# Mutating a minibinder against ribonuclease VapC

The target is ribonuclease VapC from Actinomycetes.

Target sequence: MTTLVDSSVWIEFLRRTGSPANLWLRSQLGTAELAVTEPVELEVLAGLNERNVAATELMLGSAVRLTVAPTQDFHAGAAIYRQVRRTGRAVRSVNDCLIAAVALRHGVPIAYRDADFDVIAEVTGLEVVRL

Starting binder sequence: MEEELVEEFLEEAKEIYEKFRNGEIDEDEFEKKLEKLLKKYRKKAKENGSSGNIVLFIAALIVLLLFFDEDDDDPEKVIDEIEKMVEKFKKQ

Folding the sequences together gives this model.
Amino acid sequence: MTTLVDSSVWIEFLRRTGSPANLWLRSQLGTAELAVTEPVELEVLAGLNERNVAATELMLGSAVRLTVAPTQDFHAGAAIYRQVRRTGRAVRSVNDCLIAAVALRHGVPIAYRDADFDVIAEVTGLEVVRL
Amino acid sequence: MEEELVEEFLEEAKEIYEKFRNGEIDEDEFEKKLEKLLKKYRKKAKENGSSGNIVLFIAALIVLLLFFDEDDDDPEKVIDEIEKMVEKFKKQ
């Protein structure tokens, strides 16, 4: 089973916080098939001190890559955003909708801590590992 | 075989850490040696046909060592955490 790991989980791991997200990721490494997608990589790498970029790039590049499909995933992400809005709720990040679109297209769950995915899962039926 | 690869990595990483702890190498040298170690073990894992999970595991351990923050972390605590992760991996 491949699990798409959201940027917030990677960030908790890198910061070695006492959070459930960090502990969960540590428990999965070495045995589980963990994936990234380009919008996750963008969020993780953008927040790094320059000296940490190269090693983190190599780490993320070692995960399974679920590549964003041009047009298809962007349109699906936009549709997810509108679907959430129609229920009277909101997501804070259009990028989270894009990440969700990638996960839905591949039929894989997302491991996350960001509340956007709570809302997205309710309206889309996205499988999740809430941390 | 994969356990042996991870064990070899851990022993080399601990040797590099001891040199840093003893003041034999500075932080810049420590970072460079760990980056070189990562590239070495990525290559060895691919040559051995090891799963991508092992490559990711080793890379993650190296990144934890590189993200060490002297203000917030005890360096021996980071090594202990890594040893526990390796021991848990070996039991699987």

All structures and outcomes here come from comparing computed models, not from measurements.

## Trial 1

Binder L56 nestles among target W10, L29, L34, M59, S62 and A63, while binder L64 meets target F13 and R16. Does mutating L to K at position 56 and L to I at position 64 weaken the predicted interaction?

Result: Yes, greatly, so the starting design remains the parent sequence. K56 keeps only target S62, I64 keeps only target F13, and the salt bridges to target R16 disappear. A charged lysine probably suits this hydrophobic pocket poorly.

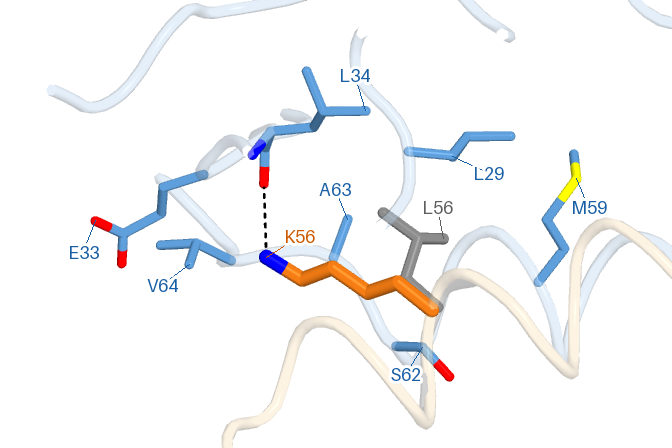
L to K at position 56 (old side chain gray, new orange), with target residues including L29, L34 and M59 in blue. In every panel, a dashed line is a polar contact in that particular model; only those that persist from model to model count as bonds in the text.

## Trial 2

Binder A60 sits against target F13, L29 and M59, binder L64 against target F13 and R16, and binder E81 pairs with target R16 and R26. What do A to H at position 60, L to F at position 64 and E to I at position 81 do to affinity?

Result: Predicted affinity falls sharply, and the mutations are dropped. The binder cannot be placed reliably, so crowding by the rings and loss of charge pairing are only possible explanations.

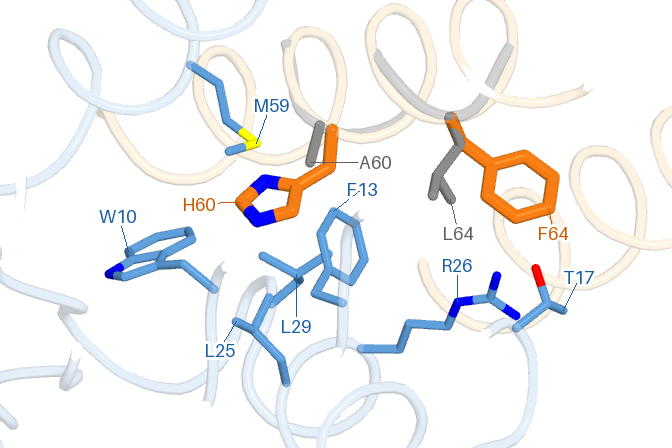
A to H at position 60 and L to F at position 64, near target F13, L29 and M59.

## Trial 3

Binder L66 grazes target N52 and A55, binder F67 contacts target L14, L48 and N52, and binder K77 brushes target R16. Could you say whether L to F at position 66, F to M at position 67 and K to R at position 77 favour binding?

Result: They are predicted to be neutral and are not kept. F66 rests on target N52 and A55, M67 loses target L48, and R77 puts positive charge near target R16. Gains and losses may cancel.

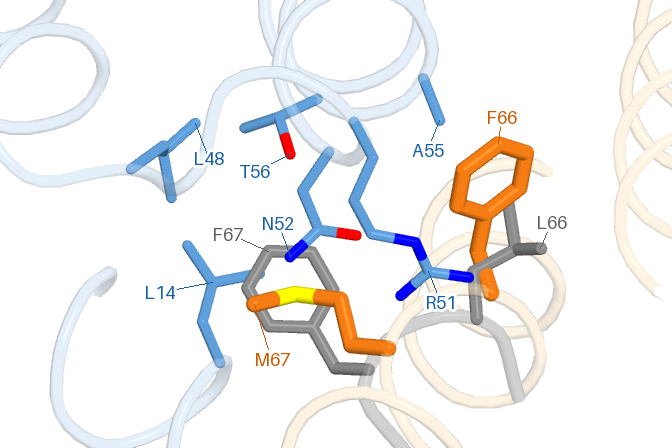
L to F at position 66 and F to M at position 67, near target L14, N52 and A55.

## Trial 4

Binder R42 just reaches target L58 and S62, and binder V63, on helix 3, lies against target A55 and M59. Do R to I at position 42 and V to Y at position 63 weaken the modelled interaction?

Result: Yes, severely, and the parent sequence stays. I42 contacts target L58, while Y63 reaches target L14 and hydrogen-bonds to target N52 and T56. However, binder A60 loses target M59, suggesting that the tyrosine props the helix away.

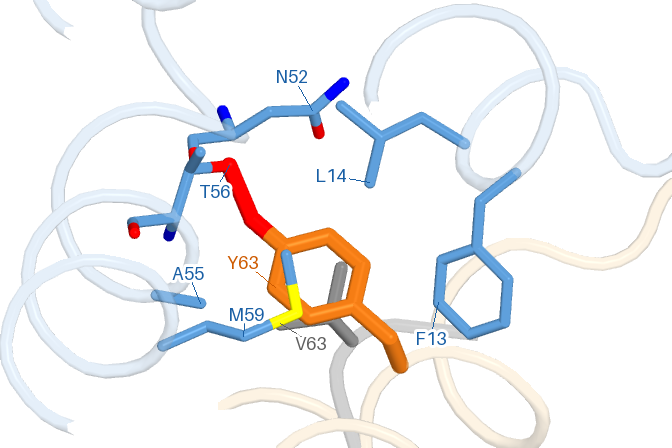
V to Y at position 63, near target L14, N52, T56 and M59.

## Trial 5

Binder L38, on helix 2, touches target L58, and binder K77 skims target R16. How do L to I at position 38 and K to D at position 77 affect affinity?

Result: Predicted affinity holds steady, and neither is kept. I38 retains target L58 and adds A55, apparently doing leucine's job. D77 forms no salt bridge with target R16 despite its complementary charge.

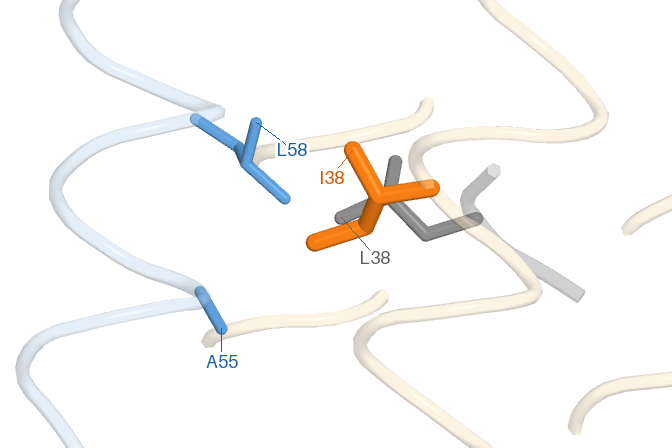
L to I at position 38, beside target A55 and L58.

## Trial 6

Binder A60 faces target F13, L29 and M59, and binder E81 bridges to target R16 and R26. Are A to I at position 60 and E to L at position 81 favourable for binding?

Result: No, the prediction is strongly unfavourable, and both are discarded. I60 keeps alanine's partners, but binder L56 loses target W10 and L29, as though the added bulk lifts the helix. L81 also gives up the salt bridges.

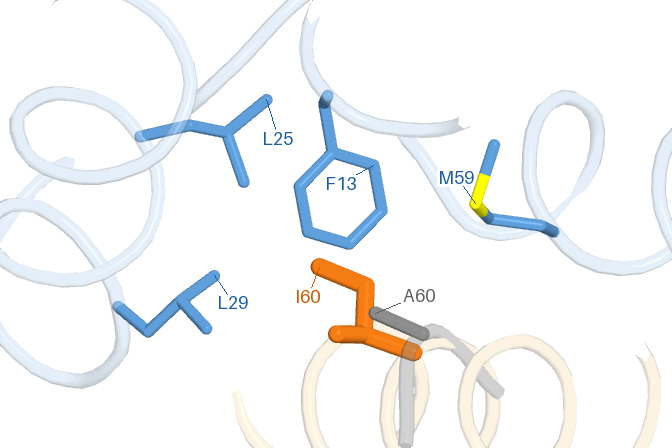
A to I at position 60, among target F13, L25, L29 and M59.

## Trial 7

Binder N48 has no lasting contact, while binder A59 and M85 touch target M59 and R26, respectively. Do N to Q at position 48, A to K at position 59 and M to I at position 85 weaken the predicted interaction?

Result: Yes, by a wide margin, so the parent sequence stands. Q48 stays uninvolved and I85 keeps target R26. K59 hydrogen-bonds to target L58 and S62, but binder L38 loses target L58 and binder L56 loses target W10. The long lysine may disrupt its neighbours' packing.

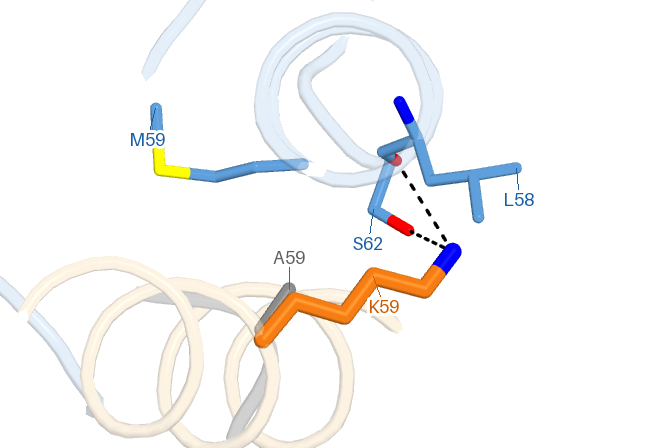
A to K at position 59, beside target L58, M59 and S62.

## Trial 8

Binder E31 lacks a stable partner, binder R42 grazes target L58 and S62, and binder N53 hydrogen-bonds to the backbone of target T31. What do E to A at position 31, R to T at position 42 and N to Q at position 53 do to predicted affinity?

Result: Nothing meaningful, and none is retained. Q53 preserves the hydrogen bond and adds contact with target A32, so either amide seems to serve. Binder A31 and T42 make no lasting contact.

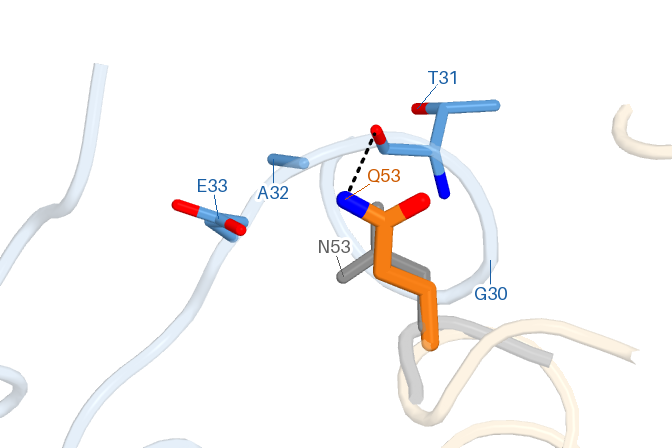
N to Q at position 53, near target T31 and A32.

## Trial 9

Binder A60 contacts target F13, L29 and M59, and binder L64 contacts target F13 and R16. Would A to K at position 60 and L to M at position 64 favour binding?

Result: No, predicted binding is far poorer, and the pair is rejected. No dependable arrangement emerges to show contacts, but lysine plausibly brings too much length and charge to a snug, nonpolar site.

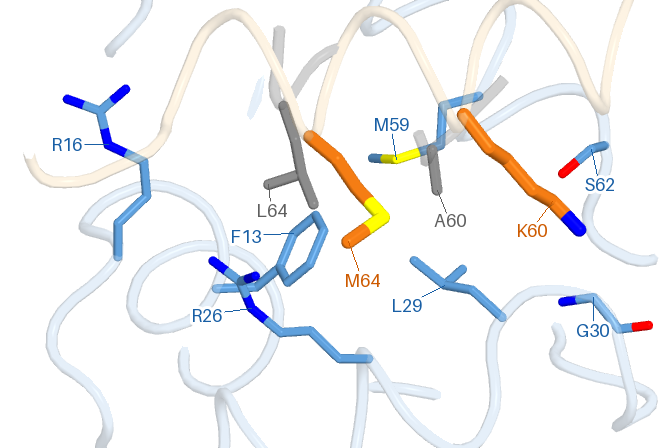
A to K at position 60 and L to M at position 64, near target F13, R16 and L29.

## Trial 10

Binder A60 occupies the patch of target F13, L29 and M59, while binder M85 leans on target R26. Do A to Q at position 60 and M to R at position 85 weaken the computed interaction?

Result: Yes, and neither carries forward. The binder shifts, with Q60 hydrogen-bonding to the target backbone at G30 and S62, and R85 at target R26 and L29. These bonds apparently fail to repay losses such as binder L56's contact with target W10.

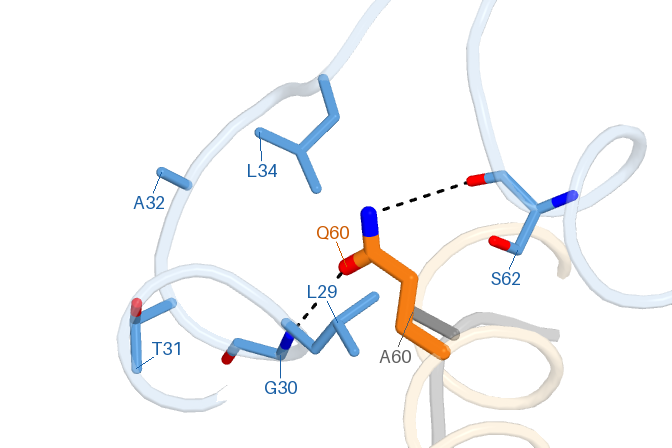
A to Q at position 60, near target G30 and S62, with the old binder overlaid on the new pose.

## Trial 11

Binder E31 and E70 have no stable partners, and binder F67 touches target L14, L48 and N52. Could you say whether E to K at position 31, F to L at position 67 and E to R at position 70 favour binding?

Result: Yes, predicted binding improves, and this becomes the parent sequence. L67 keeps target L14 and N52, and R70 makes no steady contact. K31 lies near the like-charged target R51, which loses its salt bridge to binder E27. These contacts do not explain the gain.

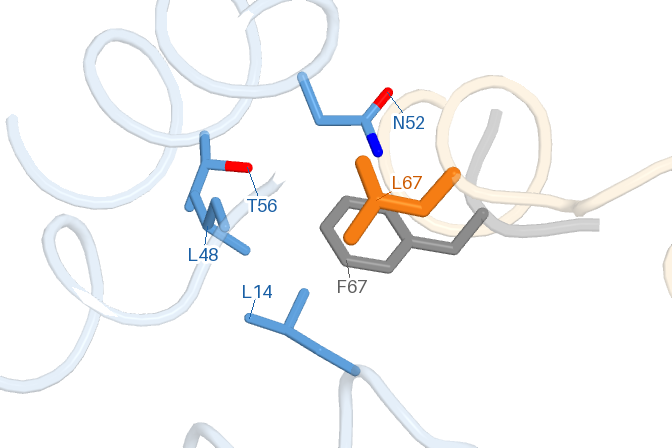
F to L at position 67, near target L14, L48 and N52.

## Trial 12

Binder K31 is near target R51, binder L38 rests on target L58, and binder K77 brushes target R16. How do K to G at position 31, L to A at position 38 and K to L at position 77 affect affinity?

Result: They lower predicted affinity and are dropped. G31 and L77 have no lasting contacts, and A38 scarcely reaches target L58. Thinner packing may contribute, as may glycine's tendency to destabilize helices.

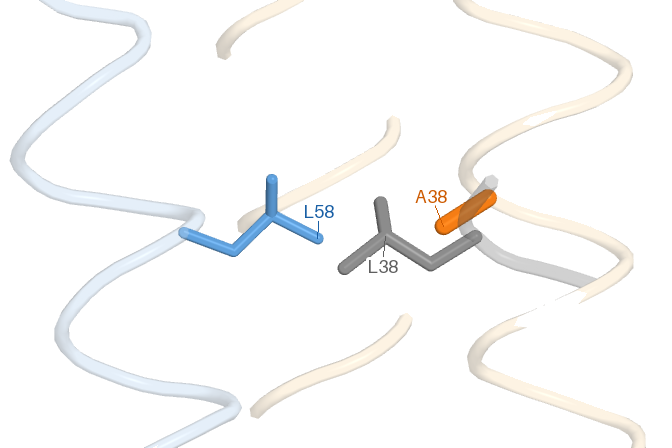
L to A at position 38, opposite target L58.

## Trial 13

Binder E35 and K84 make no stable contacts, while binder E81 pairs with target R16 and R26. Do E to W at position 35, E to D at position 81 and K to N at position 84 weaken the predicted interaction?

Result: No, it is essentially unaffected, and the parent sequence stays. W35 covers target A54, A55 and L58, the shorter D81 bridges only to target R26, and N84 remains uninvolved. New packing may offset the lost bridge, or both may matter little.

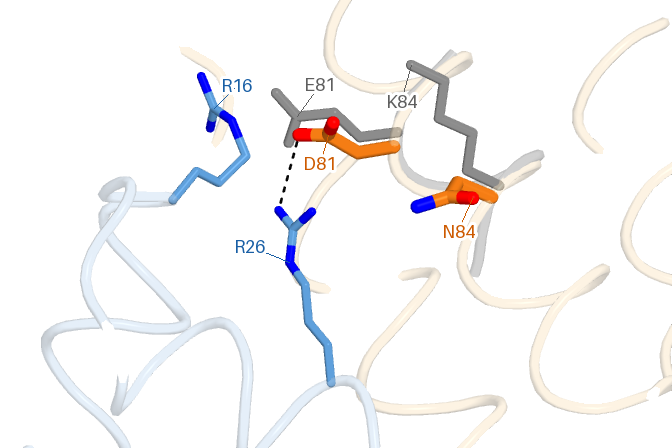
E to D at position 81 and K to N at position 84, with target R16 and R26.

## Trial 14

Binder L66 lightly touches target N52 and A55, as binder K88 does target S27. What do L to I at position 66 and K to N at position 88 do to affinity?

Result: Expected affinity stays level, and neither is adopted. I66 settles against target A55, and N88 has no regular partner. Both positions appear peripheral, consistent with the earlier tolerance of phenylalanine at 66.

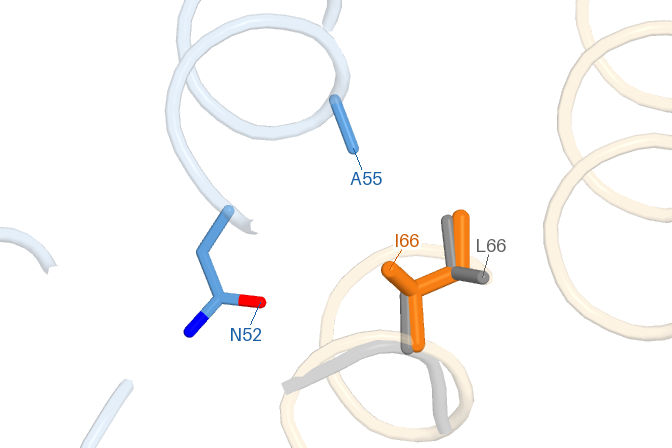
L to I at position 66, beside target N52 and A55.

## Trial 15

Binder M1 has no lasting contact, and binder V63 meets target A55 and M59. Are M to S at position 1 and V to A at position 63 favourable for binding?

Result: Yes, the prediction is favourable, and both enter the parent sequence. Binder A63 touches only target M59, but binder E35 gains target L58 and binder L66 gains target A55. Since S1 remains uninvolved, the likelier explanation is that alanine lets the helices sit closer to the target.

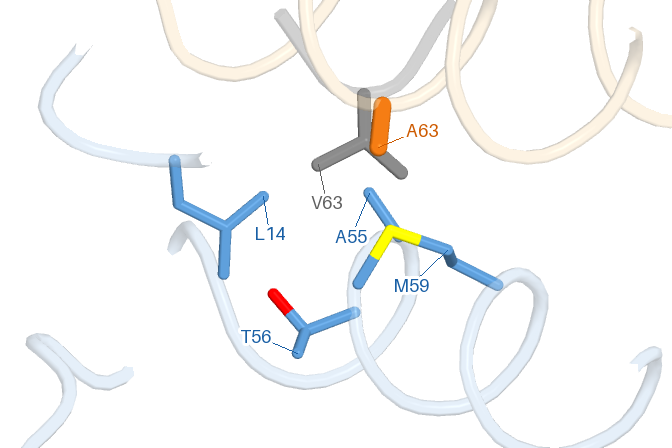
V to A at position 63, near target A55 and M59.

## Trial 16

Binder L56 fills the pocket around target W10, L29 and L34. Binder A59 now skims target L58, M59 and S62, and binder M85 contacts target F13 and R26. Do L to N at position 56, A to K at position 59 and M to I at position 85 weaken the modelled interaction?

Result: Yes, and they are discarded. The binder shifts, leaving N56 on target S62 alone, K59 on target L58 and S62, and I85 on target L29. Losing the pocket's hydrophobic occupant probably contributes.

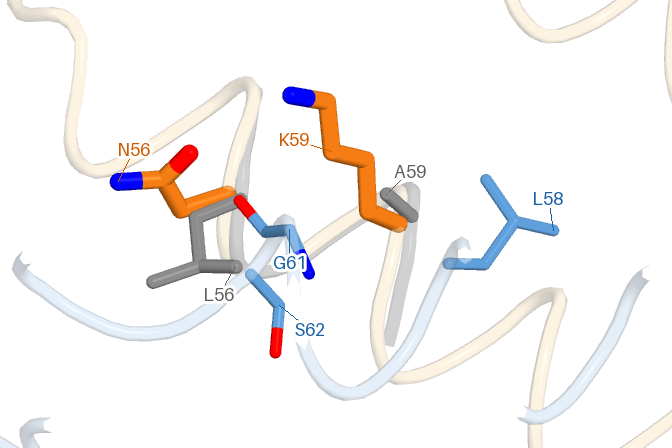
L to N at position 56 and A to K at position 59, near target L58 and S62, with the old binder overlaid on the new pose.

## Trial 17

Binder L56 sits in that same pocket, binder F57 covers target L29 and G30, and binder A63 touches target M59. What do L to I at position 56, F to E at position 57 and A to L at position 63 do to affinity?

Result: Predicted affinity drops steeply, so the parent sequence stands. The modelled placement is too uncertain to interpret. Altered branching at 56, charge at 57 and bulk at 63 are all possible causes.

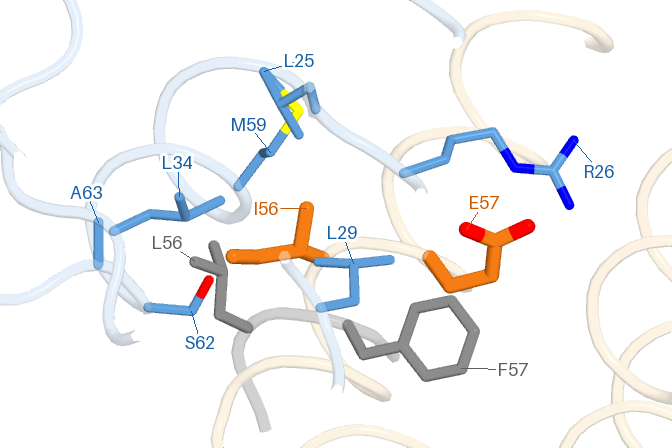
L to I at position 56 and F to E at position 57, near target L29, L34 and M59.

## Trial 18

Binder E35 touches target L58, binder D71 has no stable partner, and binder M85 meets target F13 and R26. Would E to W at position 35, D to Q at position 71 and M to I at position 85 favour binding?

Result: They are predicted neither to help nor to harm, and are not kept. W35 again spreads over target A54, A55 and L58, Q71 stays free, and I85 retains target R26. This tolerance of I85 suggests that the other mutations drive the losses in trials 7 and 16.

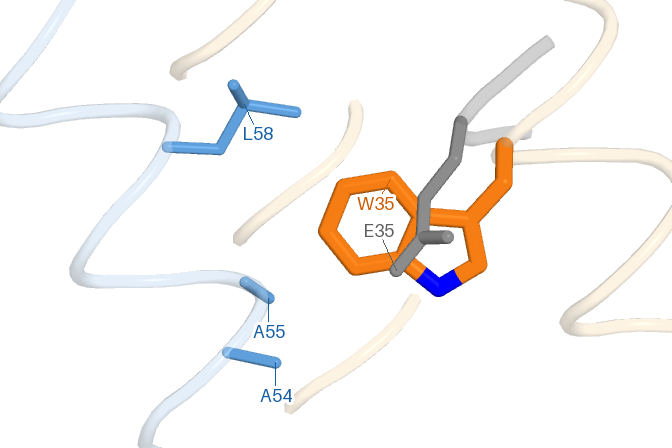
E to W at position 35, beside target A54, A55 and L58.

## Trial 19

Binder I54 touches target G30, binder A60 faces target F13, L29 and M59, and binder Q92 grazes target S27 and T31. Do I to A at position 54, A to I at position 60 and Q to T at position 92 weaken the predicted interaction?

Result: Yes, greatly, and they are rejected. Binder A54 loses contact, while T92 meets target T31. I60 keeps alanine's partners, but binder N53 loses its hydrogen bond and binder L56 loses target W10 and M59. As in trial 6, isoleucine seems to act as a wedge.

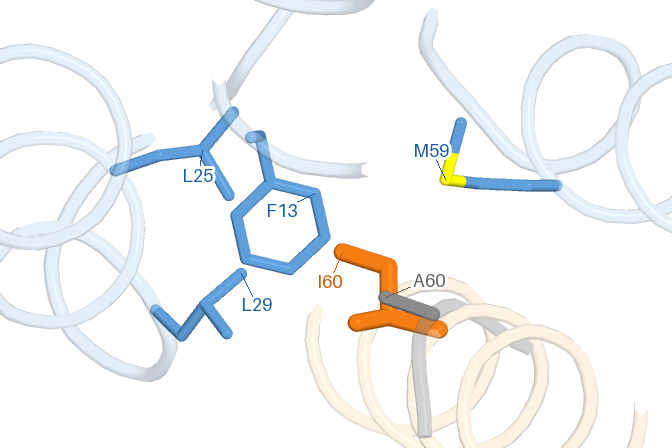
A to I at position 60, facing target F13, L29 and M59.

## What this target wants from a binder

The best design comes from trial 15. It carries M to S at position 1, E to K at position 31, V to A at position 63, F to L at position 67 and E to R at position 70.

Final binder sequence: SEEELVEEFLEEAKEIYEKFRNGEIDEDEFKKKLEKLLKKYRKKAKENGSSGNIVLFIAALIALLLLFDRDDDDPEKVIDEIEKMVEKFKKQ

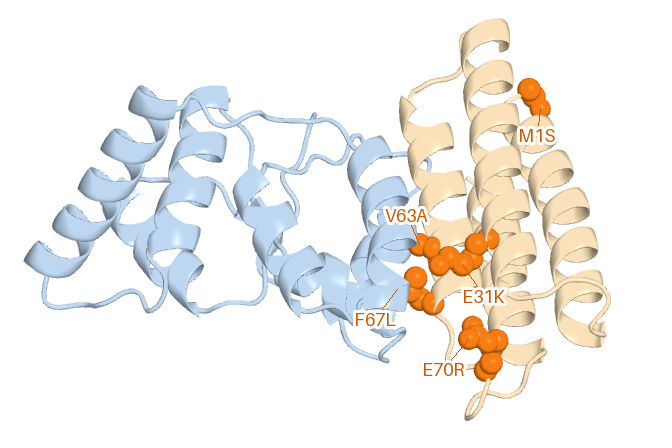
The final complex, with the target pale blue, the binder pale orange and side chains that differ from the start as orange spheres.

The predictions favour a binder whose helix 3 lies close against the hydrophobic surface around target F13, L29 and M59. Mutations are always tested in groups, so individual preferences are inferred. The models favour leucine at binder position 56 to fill the pocket and small alanines at 59, 60 and 63, flanked by hydrophobic F57, L64 and L67.

Around this core, leucine or isoleucine at binder position 38 covers target L58, an amide at 53 hydrogen-bonds to the backbone of target T31, and acids at 73 and 81 pair with the target's R16 and R26 patch. Binder positions 35, 66 and 77 appear more forgiving.

The predictions disfavour polar or charged residues at 56, lysine at 59, larger replacements for alanine at 60 and bulk at 63. Extra hydrogen bonds do not appear to compensate for disturbing that close fit.